# Building a Helical Binder Against a VapC-Family Toxin

The target is a type II toxin-antitoxin system VapC family toxin from a Euryarchaeota archaeon; proteins of this family are typically ribonucleases. The binder is a helical miniprotein of 63 residues.

Target sequence: MSEEEAIEGGRLERIYLDTCVWCRLFDELDHERIMEEFRAIVRILDKARMGRLVIVKSEVLFYEISRMTGDERDTVERLIDEISDEMIRTTVKTKEVMEDLVSECGLNPVDALHIALAIEHDVDLFLTTDSEILNKRDCIEHYGVDVKNPVEYGAGIDGC

Starting binder sequence: MELFEVVLRKFPGDNPELKQQIREIIRRIREEKKTNAIEILIEALAKGDLEEAYEKAKELAAQ

A model of the two together, with the target as the first chain:
């Protein structure tokens, strides 16, 4: 059966989680900021699991995860597949957007590639814990995607 | 279930029996469509207290 198409006010938000966000789930929780981020990420993933928002996955994300060492790689891959059903892929336009983000916003190429994928596929929100990306959100948001740390998600948005 | 396992793994100590009891209760809470079970785990994790997770899950299941 097709996924329930959103009623017009019920369209699901589409979110791209940066590699660092997924990896945060396997970090030691030895600092309050890390714990806050962990809890925020888990809540976001739980909403996706319950069908209340869409988390996309990408070839670039899996490429970076495949380079991980240790037992966590397989667990991260299984978690991503449990949570997300939508794979987004690069197109010729993705490279153009990536290069523009590098030159205009000063992003490094890998970060720009993740964000360009999100922009190309009309993702609403890009989540990251990387301060280099967050410091450049004003520039990035001109391209039509919001950029936030996971702890900022739902703050004042989700009315209860 | 991967998400719940990620959270359960963060609790200190080696208590596989208690973790299994928590899994069973959480499954029942989800089947009965009660309050979000993940929140119980997250709140208990802040204290690192697996027994608290168990007790809160039992309280929710009893409602």
């Amino acid at each position: 059966m097709s996924e329930e198409e959103a009623i017009e006010g019920g369209r699901l938000e589409r979110i791209y989680l940066d590699t660092c966000v997924w990896c945060r789930l396997f970090d030691e929780l030895d600092h309050e900021r890390i714990m806050e981020e962990f809890r925020a990420i888990v809540r976001i993933l739980d909403k996706a699991r319950m069908g209340r928002l869409v988390i996309v996955k990408s070839e670039v994300l899996f490429y970076e995860i495949s380079r991980m060492t240790g037992d966590e790689r397989d667990t991260v891959e299984r978690l991503i597949d449990e949570i997300s059903d939508e794979m987004i892929r690069t197109t010729v336009k993705t490279k153009e957007v990536m290069e523009d983000l590098v030159s205009e916003c000063g992003l490094n190429p890998v970060d720009a590639l993740h964000i360009a994928l999100a922009i190309e596929h009309d993702v609403d929100l890009f989540l990251t814990t990387d301060s280099e990306i967050l410091n450049k959100r004003d520039c990035i948001e001109h391209y039509g995607v919001d950029v936030k740390n996971p702890v900022e998600y739902g703050a004042g948005i989700d009315g209860c | 279930m991967e998400l719940f396992e990620v959270v359960l793994r963060k609790f200190p100590g080696d208590n596989p029996e208690l973790k299994q009891q928590i899994r069973e209760i959480i499954r029942r809470i989800r089947e009965e469509k009660k309050t979000n079970a993940i929140e119980i785990l997250i709140e208990a994790l802040a204290k690192g207290d697996l027994e608290e997770a168990y007790e809160k899950a039992k309280e929710l299941a009893a409602q």

The structures and the effects described here were all computed by a prediction model, and no experiment has confirmed any of them.

The target site is built mostly from helices. Phe26, Leu29, Phe38 and Val42 give it a greasy center, while Arg39, Arg43, Asp46, Arg49, Arg78 and Glu82 surround that center with charge. In the starting design, binder helix 1 lay across this surface with Glu2, Leu3, Val6, Val7 and Lys10, and helix 3 added Asn36, Ile38, Glu39, Ile42 and Leu45. Each mutant below is compared with the parent, the best design up to that point.

## 1. Leu3→Ile and Lys10→Tyr

This double mutant was a far poorer predicted binder than the parent. Both positions are in helix 1. Leu3 had packed against target Val42, Leu45, Asp46 and Leu79, while the Lys10 side chain hydrogen-bonded to the backbone of target Leu25 and Asp27 and lay against Leu29 and Phe38. The mutant's pose was too uncertain to show new contacts. Tyrosine lacks lysine's charged amine, which may have mattered, but the pair does not separate the two mutations.

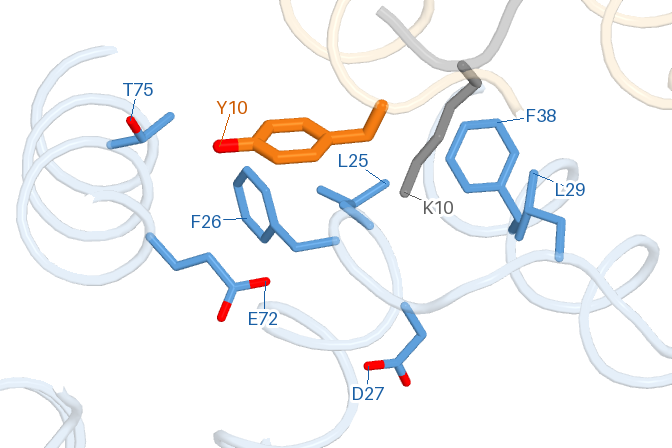
Lys10→Tyr near target Leu25, Phe26, Asp27, Leu29 and Phe38, with the old side chain in gray, the new one in orange and the target's residues in blue. These views use one predicted model apiece and draw its polar contacts as dashes; the text goes by what most predictions agree on, which may be fewer bonds.

## 2. Phe4→Val and Ile38→Lys

Against the same parent, this pair also made a far poorer predicted binder. Phe4, in helix 1, had packed on target Arg49; Ile38, in helix 3, had covered target Val42 and Asp46. No reliable placement emerged for either replacement. Lysine's charge probably sits badly against the greasy Val42, though the loss of the aromatic ring at position 4 could have contributed.

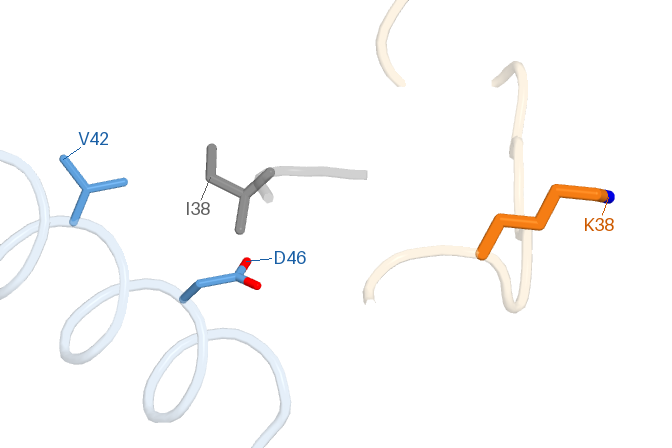
Ile38→Lys beside target Val42 and Asp46, with the mutant laid onto the parent's pose.

## 3. Glu2→Val and Leu3→Ile

The result was again a far poorer predicted binder, and the parent stayed in place. Glu2 had formed a salt bridge with target Arg78, which valine cannot do, yet Val2 still packed on Arg78, Leu79 and Glu82 and kept its backbone hydrogen bond to Glu82. Ile3 kept only target Leu45 of the four residues Leu3 had touched. That thinner packing at position 3 is a likely contributor, but the two mutations were not tested apart.

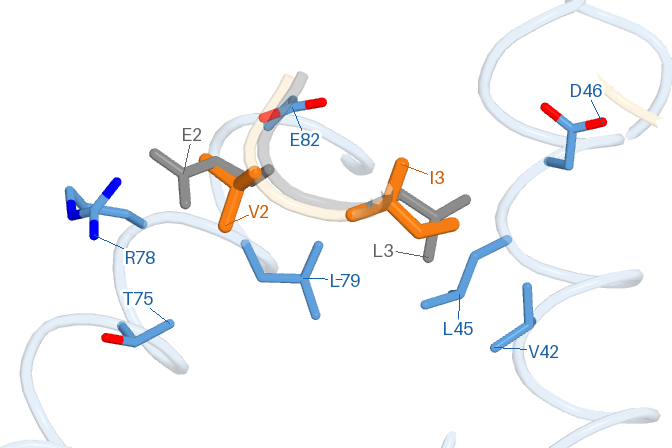
Glu2→Val and Leu3→Ile near target Val42, Leu45, Asp46, Arg78, Leu79 and Glu82.

## 4. Asn36→Arg and Ala46→Val

This mutant, too, was a far poorer predicted binder. Both positions are in helix 3. Asn36 had hydrogen-bonded to target Asp46, whereas Arg36 found no lasting partner. Ala46 had made only slight contact with target Arg39; Val46 packed on Arg39, Val42 and Arg43 and gained a backbone hydrogen bond to Arg39. Meanwhile, binder Ile38 lost its contacts with target Val42 and Asp46. That loss may have outweighed the gains at position 46, but the cause remains unresolved.

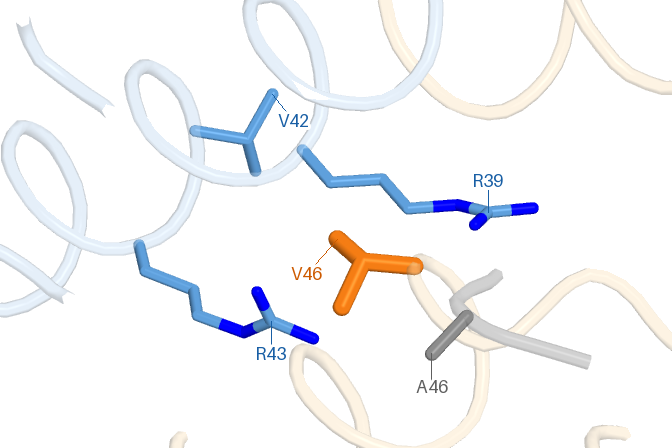
Ala46→Val near target Arg39, Val42 and Arg43, with the parent laid onto the mutant's pose.

## 5. Glu2→Tyr and Ile38→Lys

Here the model once more ranked the mutant a far poorer predicted binder. The parent's Glu2 paired with target Arg78 and packed on Leu79 and Glu82, while Ile38 covered target Val42 and Asp46. The prediction was too unsure to say where Tyr2 or Lys38 would settle. A charged group facing Val42 is again a plausible problem, although Tyr2 changed at the same time.

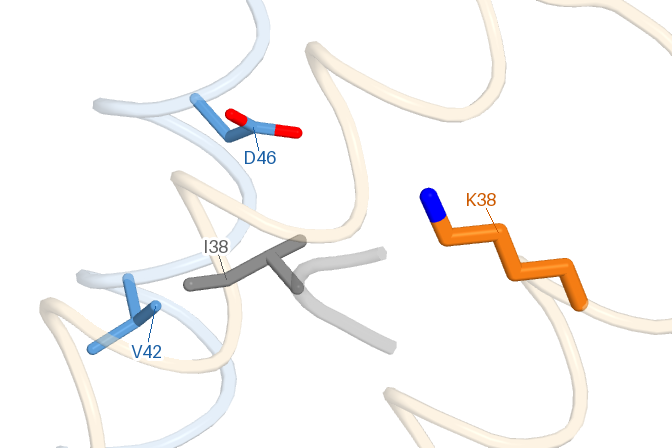
Ile38→Lys beside target Val42 and Asp46, with the mutant laid onto the parent's pose.

## 6. Arg9→Lys and Glu39→Leu

The parent survived this comparison as well, since the double mutant was a far poorer predicted binder. Arg9, in helix 1, had packed on target Phe26, and its replacement kept the positive charge. Glu39, in helix 3, had formed a salt bridge with target Arg43. Leucine has no charge with which to replace that bridge, a probable cost, but with no dependable pose the share of each mutation is unknown.

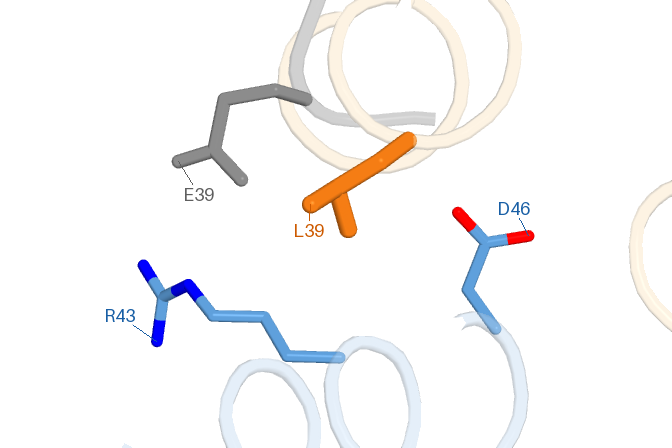
Glu39→Leu near target Arg43 and Asp46.

## 7. Ile38→His

Made alone, this mutation gave a far poorer predicted binder. Ile38 had packed on target Val42 and Asp46 from helix 3. The model could not place the histidine mutant with confidence, so its contacts cannot be compared. Histidine is more polar than isoleucine, which probably makes it a weaker cover for Val42. Because nothing else changed, the predicted loss belongs to this position.

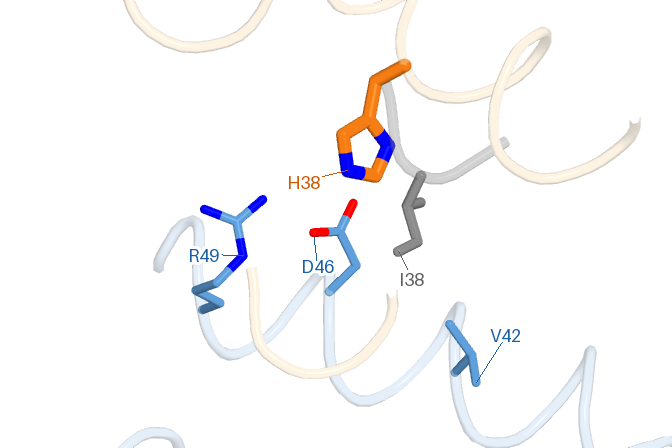
Ile38→His near target Val42, Asp46 and Arg49, with the mutant laid onto the parent's pose.

## 8. Leu45→Phe

This single mutant was a poorer predicted binder, though its drop was smaller than those before it. Leu45, in helix 3, had packed on target Leu29, Met35 and Phe38. Phe45 kept Leu29 and Phe38 but lost Met35, and elsewhere binder Asn36 lost its hydrogen bond to target Asp46. The bulkier ring is still greasy, so size rather than polarity is the likelier trouble.

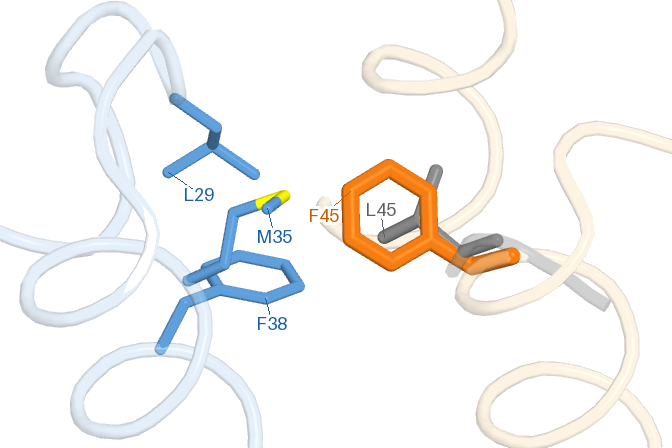
Leu45→Phe near target Leu29, Met35 and Phe38.

## 9. Met1→Lys and Leu3→Phe

A far poorer predicted binder resulted, leaving the parent unchanged. Met1, just before helix 1, had made a backbone hydrogen bond to target Glu82, and Leu3 had packed on Val42, Leu45, Asp46 and Leu79. Neither new residue could be placed reliably. Phenylalanine is larger than leucine and may not fit the same space, but Lys1 could equally be involved.

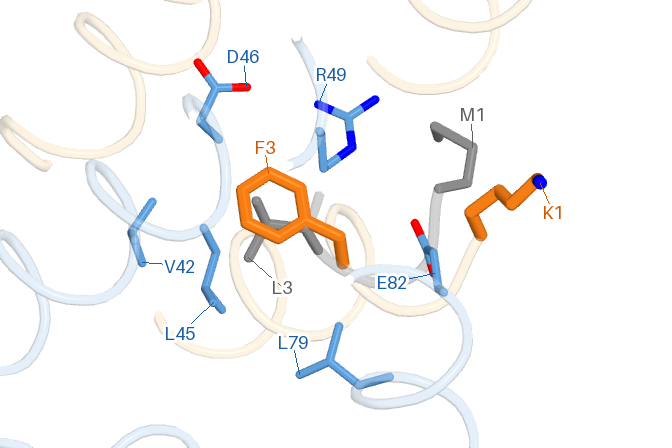
Met1→Lys and Leu3→Phe near target Val42, Leu45, Asp46, Arg49, Leu79 and Glu82.

## 10. Val7→Tyr

On its own, this mutation made a far poorer predicted binder. Val7 is in the middle of helix 1, where it had packed on target Phe38 and Val42. The tyrosine mutant had no trustworthy pose. Tyrosine is much larger than valine, so crowding against the target is a reasonable inference.

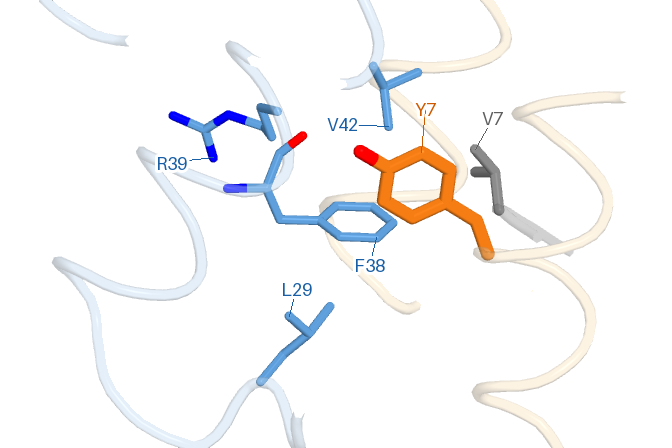
Val7→Tyr near target Leu29, Phe38, Arg39 and Val42, with the mutant laid onto the parent's pose.

## 11. Ala46→Leu

This mutant was a better predicted binder and became the new parent. Ala46 had made only slight contact with target Arg39. Leu46 packed on Phe38, Arg39, Val42 and Arg43, and binder Leu3 gained a backbone hydrogen bond to Glu82. The hydrogen bond from Asn36 to target Asp46 disappeared, so it was evidently not essential in the model. The larger greasy side chain probably helped by covering more of the surface.

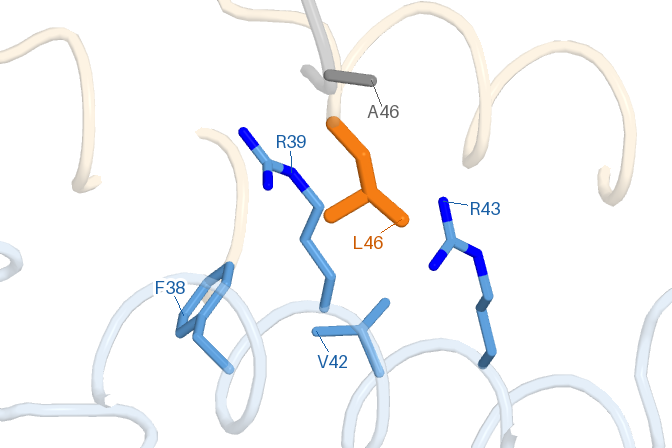
Ala46→Leu near target Phe38, Arg39, Val42 and Arg43, with the parent laid onto the mutant's pose.

## 12. Glu2→Leu and Glu43→Val

Compared with the Leu46 parent, this pair was a far poorer predicted binder. Leu2 lost the salt bridge to target Arg78 but packed on Thr75, Arg78 and Leu79 and kept its backbone hydrogen bond to Glu82. In helix 3, Glu43 had packed on and formed a salt bridge with target Arg43, while Val43 made only slight contact. Losing the negative charge opposite Arg43 is a plausible cause, but the pair leaves it unproven.

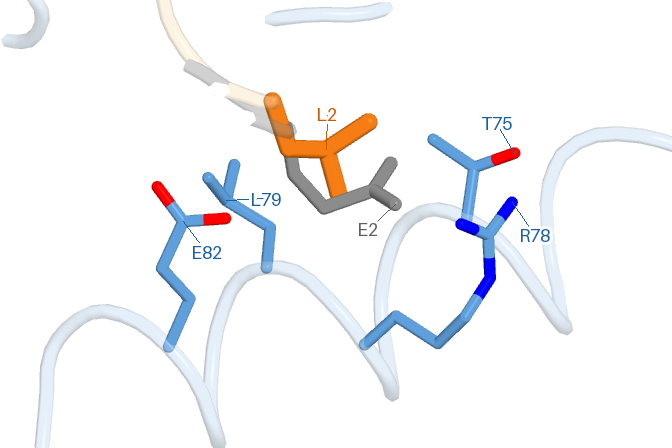
Glu2→Leu near target Thr75, Arg78, Leu79 and Glu82.

## 13. Glu43→Asp

The mutant was about as good a predicted binder as its parent, so it was not carried forward. Asp43 kept the salt bridge with target Arg43 but lost the packing that glutamate's longer side chain had provided. Since both residues are acidic, the preserved charge may explain why so little changed.

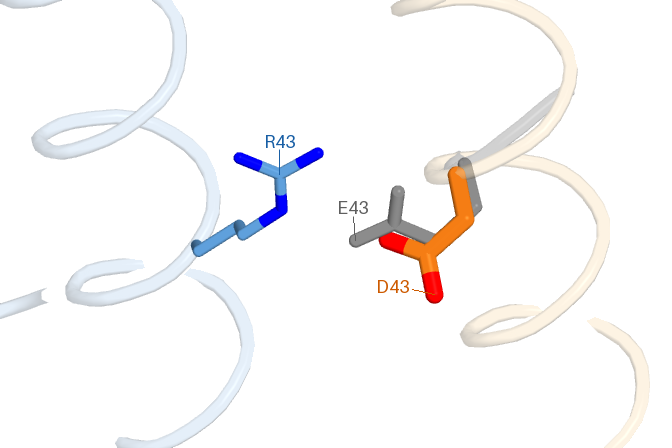
Glu43→Asp beside target Arg43.

## 14. Glu2→Met and Ile38→Leu

Together these mutations made a better predicted binder, which replaced the parent. Met2 gave up the salt bridge to target Arg78, but it packed on Thr75 as well as Arg78, Leu79 and Glu82 and retained the backbone hydrogen bond to Glu82. Leu38 packed on target Arg49, just as Ile38 had in this parent. The wider greasy contact of Met2 may have helped, but the gain belongs to the pair.

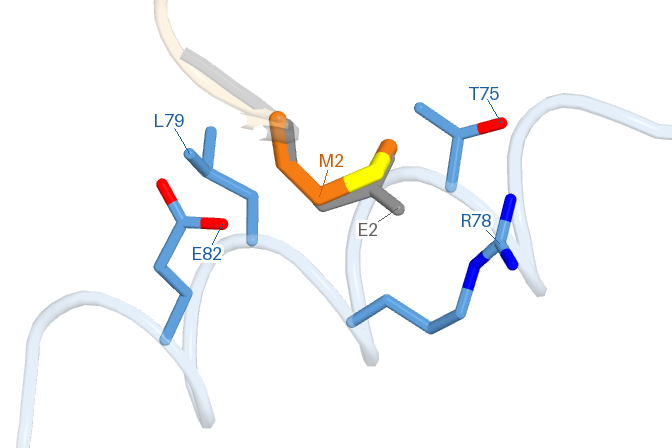
Glu2→Met near target Thr75, Arg78, Leu79 and Glu82.

## 15. Met1→Arg and Glu43→Tyr

This was a far poorer predicted binder than the new parent. Arg1 kept the backbone hydrogen bond to target Glu82. Tyr43 still packed on target Arg43 but had no acid with which to form the salt bridge, and binder Leu46 lost its contact with the same arginine. The missing negative charge is a likely factor, though Arg1 may also have played a part.

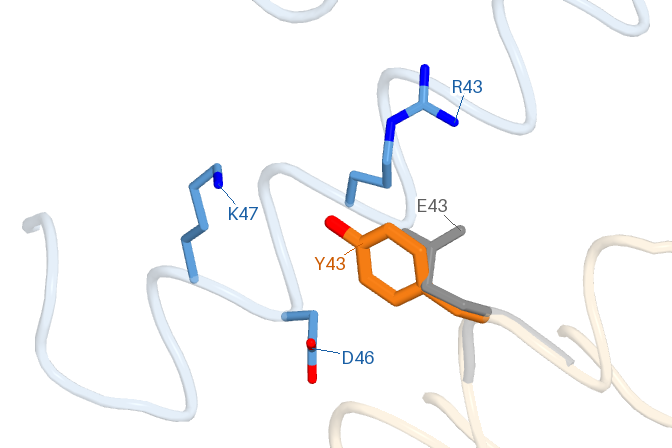
Glu43→Tyr near target Arg43, Asp46 and Lys47.

## 16. Ile42→Arg

Changed alone, this position yielded a far poorer predicted binder. Ile42, in helix 3, had packed on target Val42 and Asp46. No confident arrangement was found for Arg42. Although Asp46 could attract a positive charge, arginine is probably a poor partner for the greasy Val42.

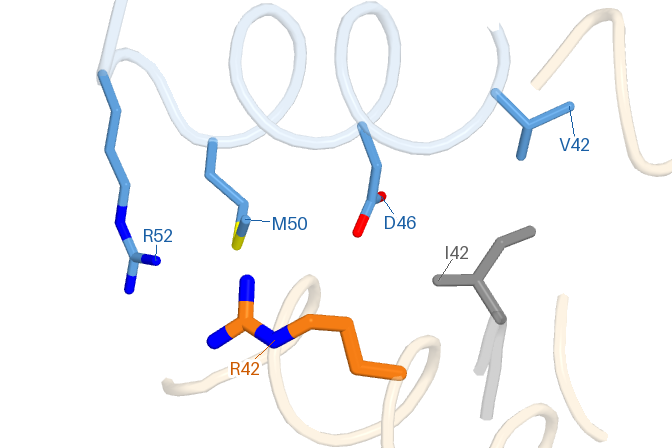
Ile42→Arg near target Val42, Asp46, Met50 and Arg52, with the mutant laid onto the parent's pose.

## 17. Arg30→Ala and Ile42→Met

This double mutant was a better predicted binder and became the parent. Neither Arg30, in helix 2, nor its alanine replacement held a lasting target contact. Met42 packed on target Val42 and Asp46, as Ile42 had. Elsewhere, binder Leu3 gained Leu79, while Val6 lost Leu25 and Leu46 lost Phe38. These mixed shifts do not clearly explain the gain, nor can it be assigned to one mutation.

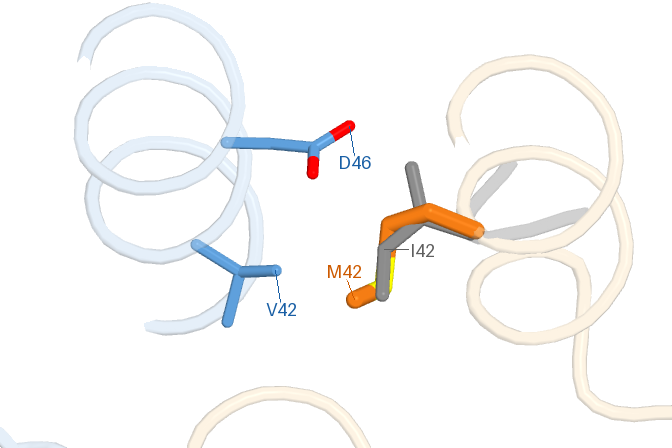
Ile42→Met near target Val42 and Asp46.

## 18. Arg9→Leu and Lys10→Pro

The outcome was a far poorer predicted binder, and the parent was kept. Arg9 had made only slight contact with target Thr75. Lys10 was much more engaged, with its side chain hydrogen-bonded to the backbone of Leu25 and Asp27 and packed on Leu29 and Phe38. The mutant's pose was unreliable. Proline cannot supply lysine's charged amine, a probable loss, but Leu9 was present too.

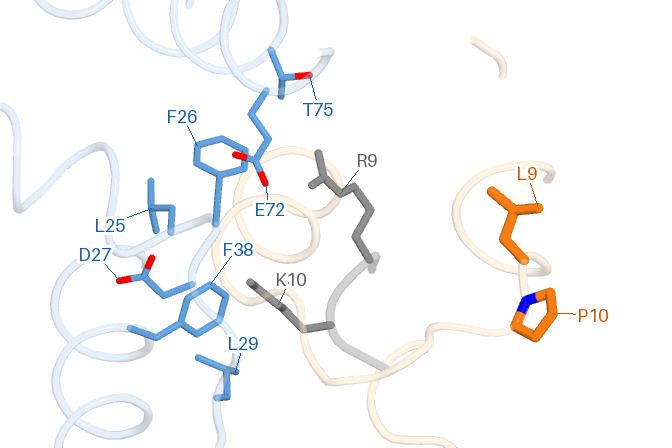
Arg9→Leu and Lys10→Pro near target Leu25, Phe26, Asp27, Leu29 and Phe38, with the mutant laid onto the parent's pose.

## 19. Ala61→Leu

This mutant and its parent were about equal as predicted binders, so the parent stood. Position 61 is in helix 4, and neither alanine nor leucine held a lasting contact with the target. With no interface role before or after, a small effect is unsurprising.

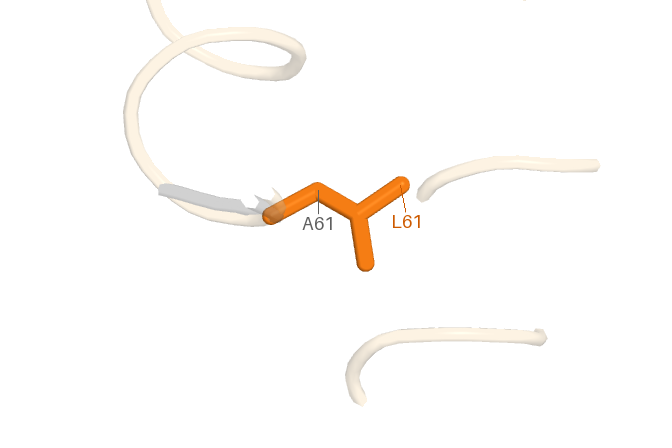
Ala61→Leu in helix 4, with no target residue close enough to be drawn.

## The final design

The best design was the mutant from section 17. It carries Glu2→Met, Arg30→Ala, Ile38→Leu, Ile42→Met and Ala46→Leu, and it is a far better predicted binder than the starting design.

Final binder sequence: MMLFEVVLRKFPGDNPELKQQIREIIRRIAEEKKTNALEILMEALLKGDLEEAYEKAKELAAQ

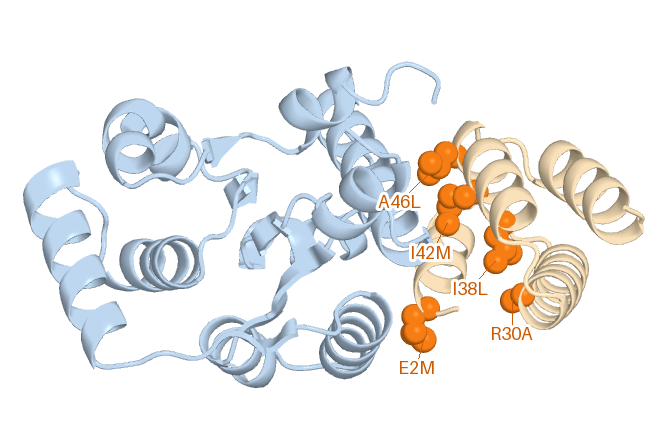
The whole final complex, with the target in pale blue, the binder in pale orange and the side chains that differ from the start as orange spheres.

## What this target wants from a binder

The predictions favor a greasy core with charges placed around it. In helix 1, Leu3 and Val7 face target Val42. Tyrosine at position 7 was predicted to be harmful by itself, while isoleucine and phenylalanine at position 3 appeared only in failing pairs. Lys10 reaches the backbone of Leu25 and Asp27, and both pairs that replaced it fared far worse. At position 2, methionine was part of a successful pair, so the salt bridge to Arg78 seems dispensable; valine, tyrosine and leucine there remain unresolved.

In helix 3, positions 38, 42 and 46 favor uncharged, greasy side chains. Leucine at 46 has the clearest support, since it was tested alone. Leucine at 38 and methionine at 42 each came with a partner, but histidine at 38 and arginine at 42 were strongly disfavored on their own. Leucine also suits position 45 better than phenylalanine.

An acid at position 43 appears to suit target Arg43: aspartate matched glutamate, while the pairs that removed the acid did far worse. Glu39 is worth keeping for a similar reason, since it pairs with Arg52 in the final design, although its replacement was never tested alone. The predictions advise against polar or charged groups facing Val42, oversized rings in the packed core, and the loss of acids that face the target's arginines.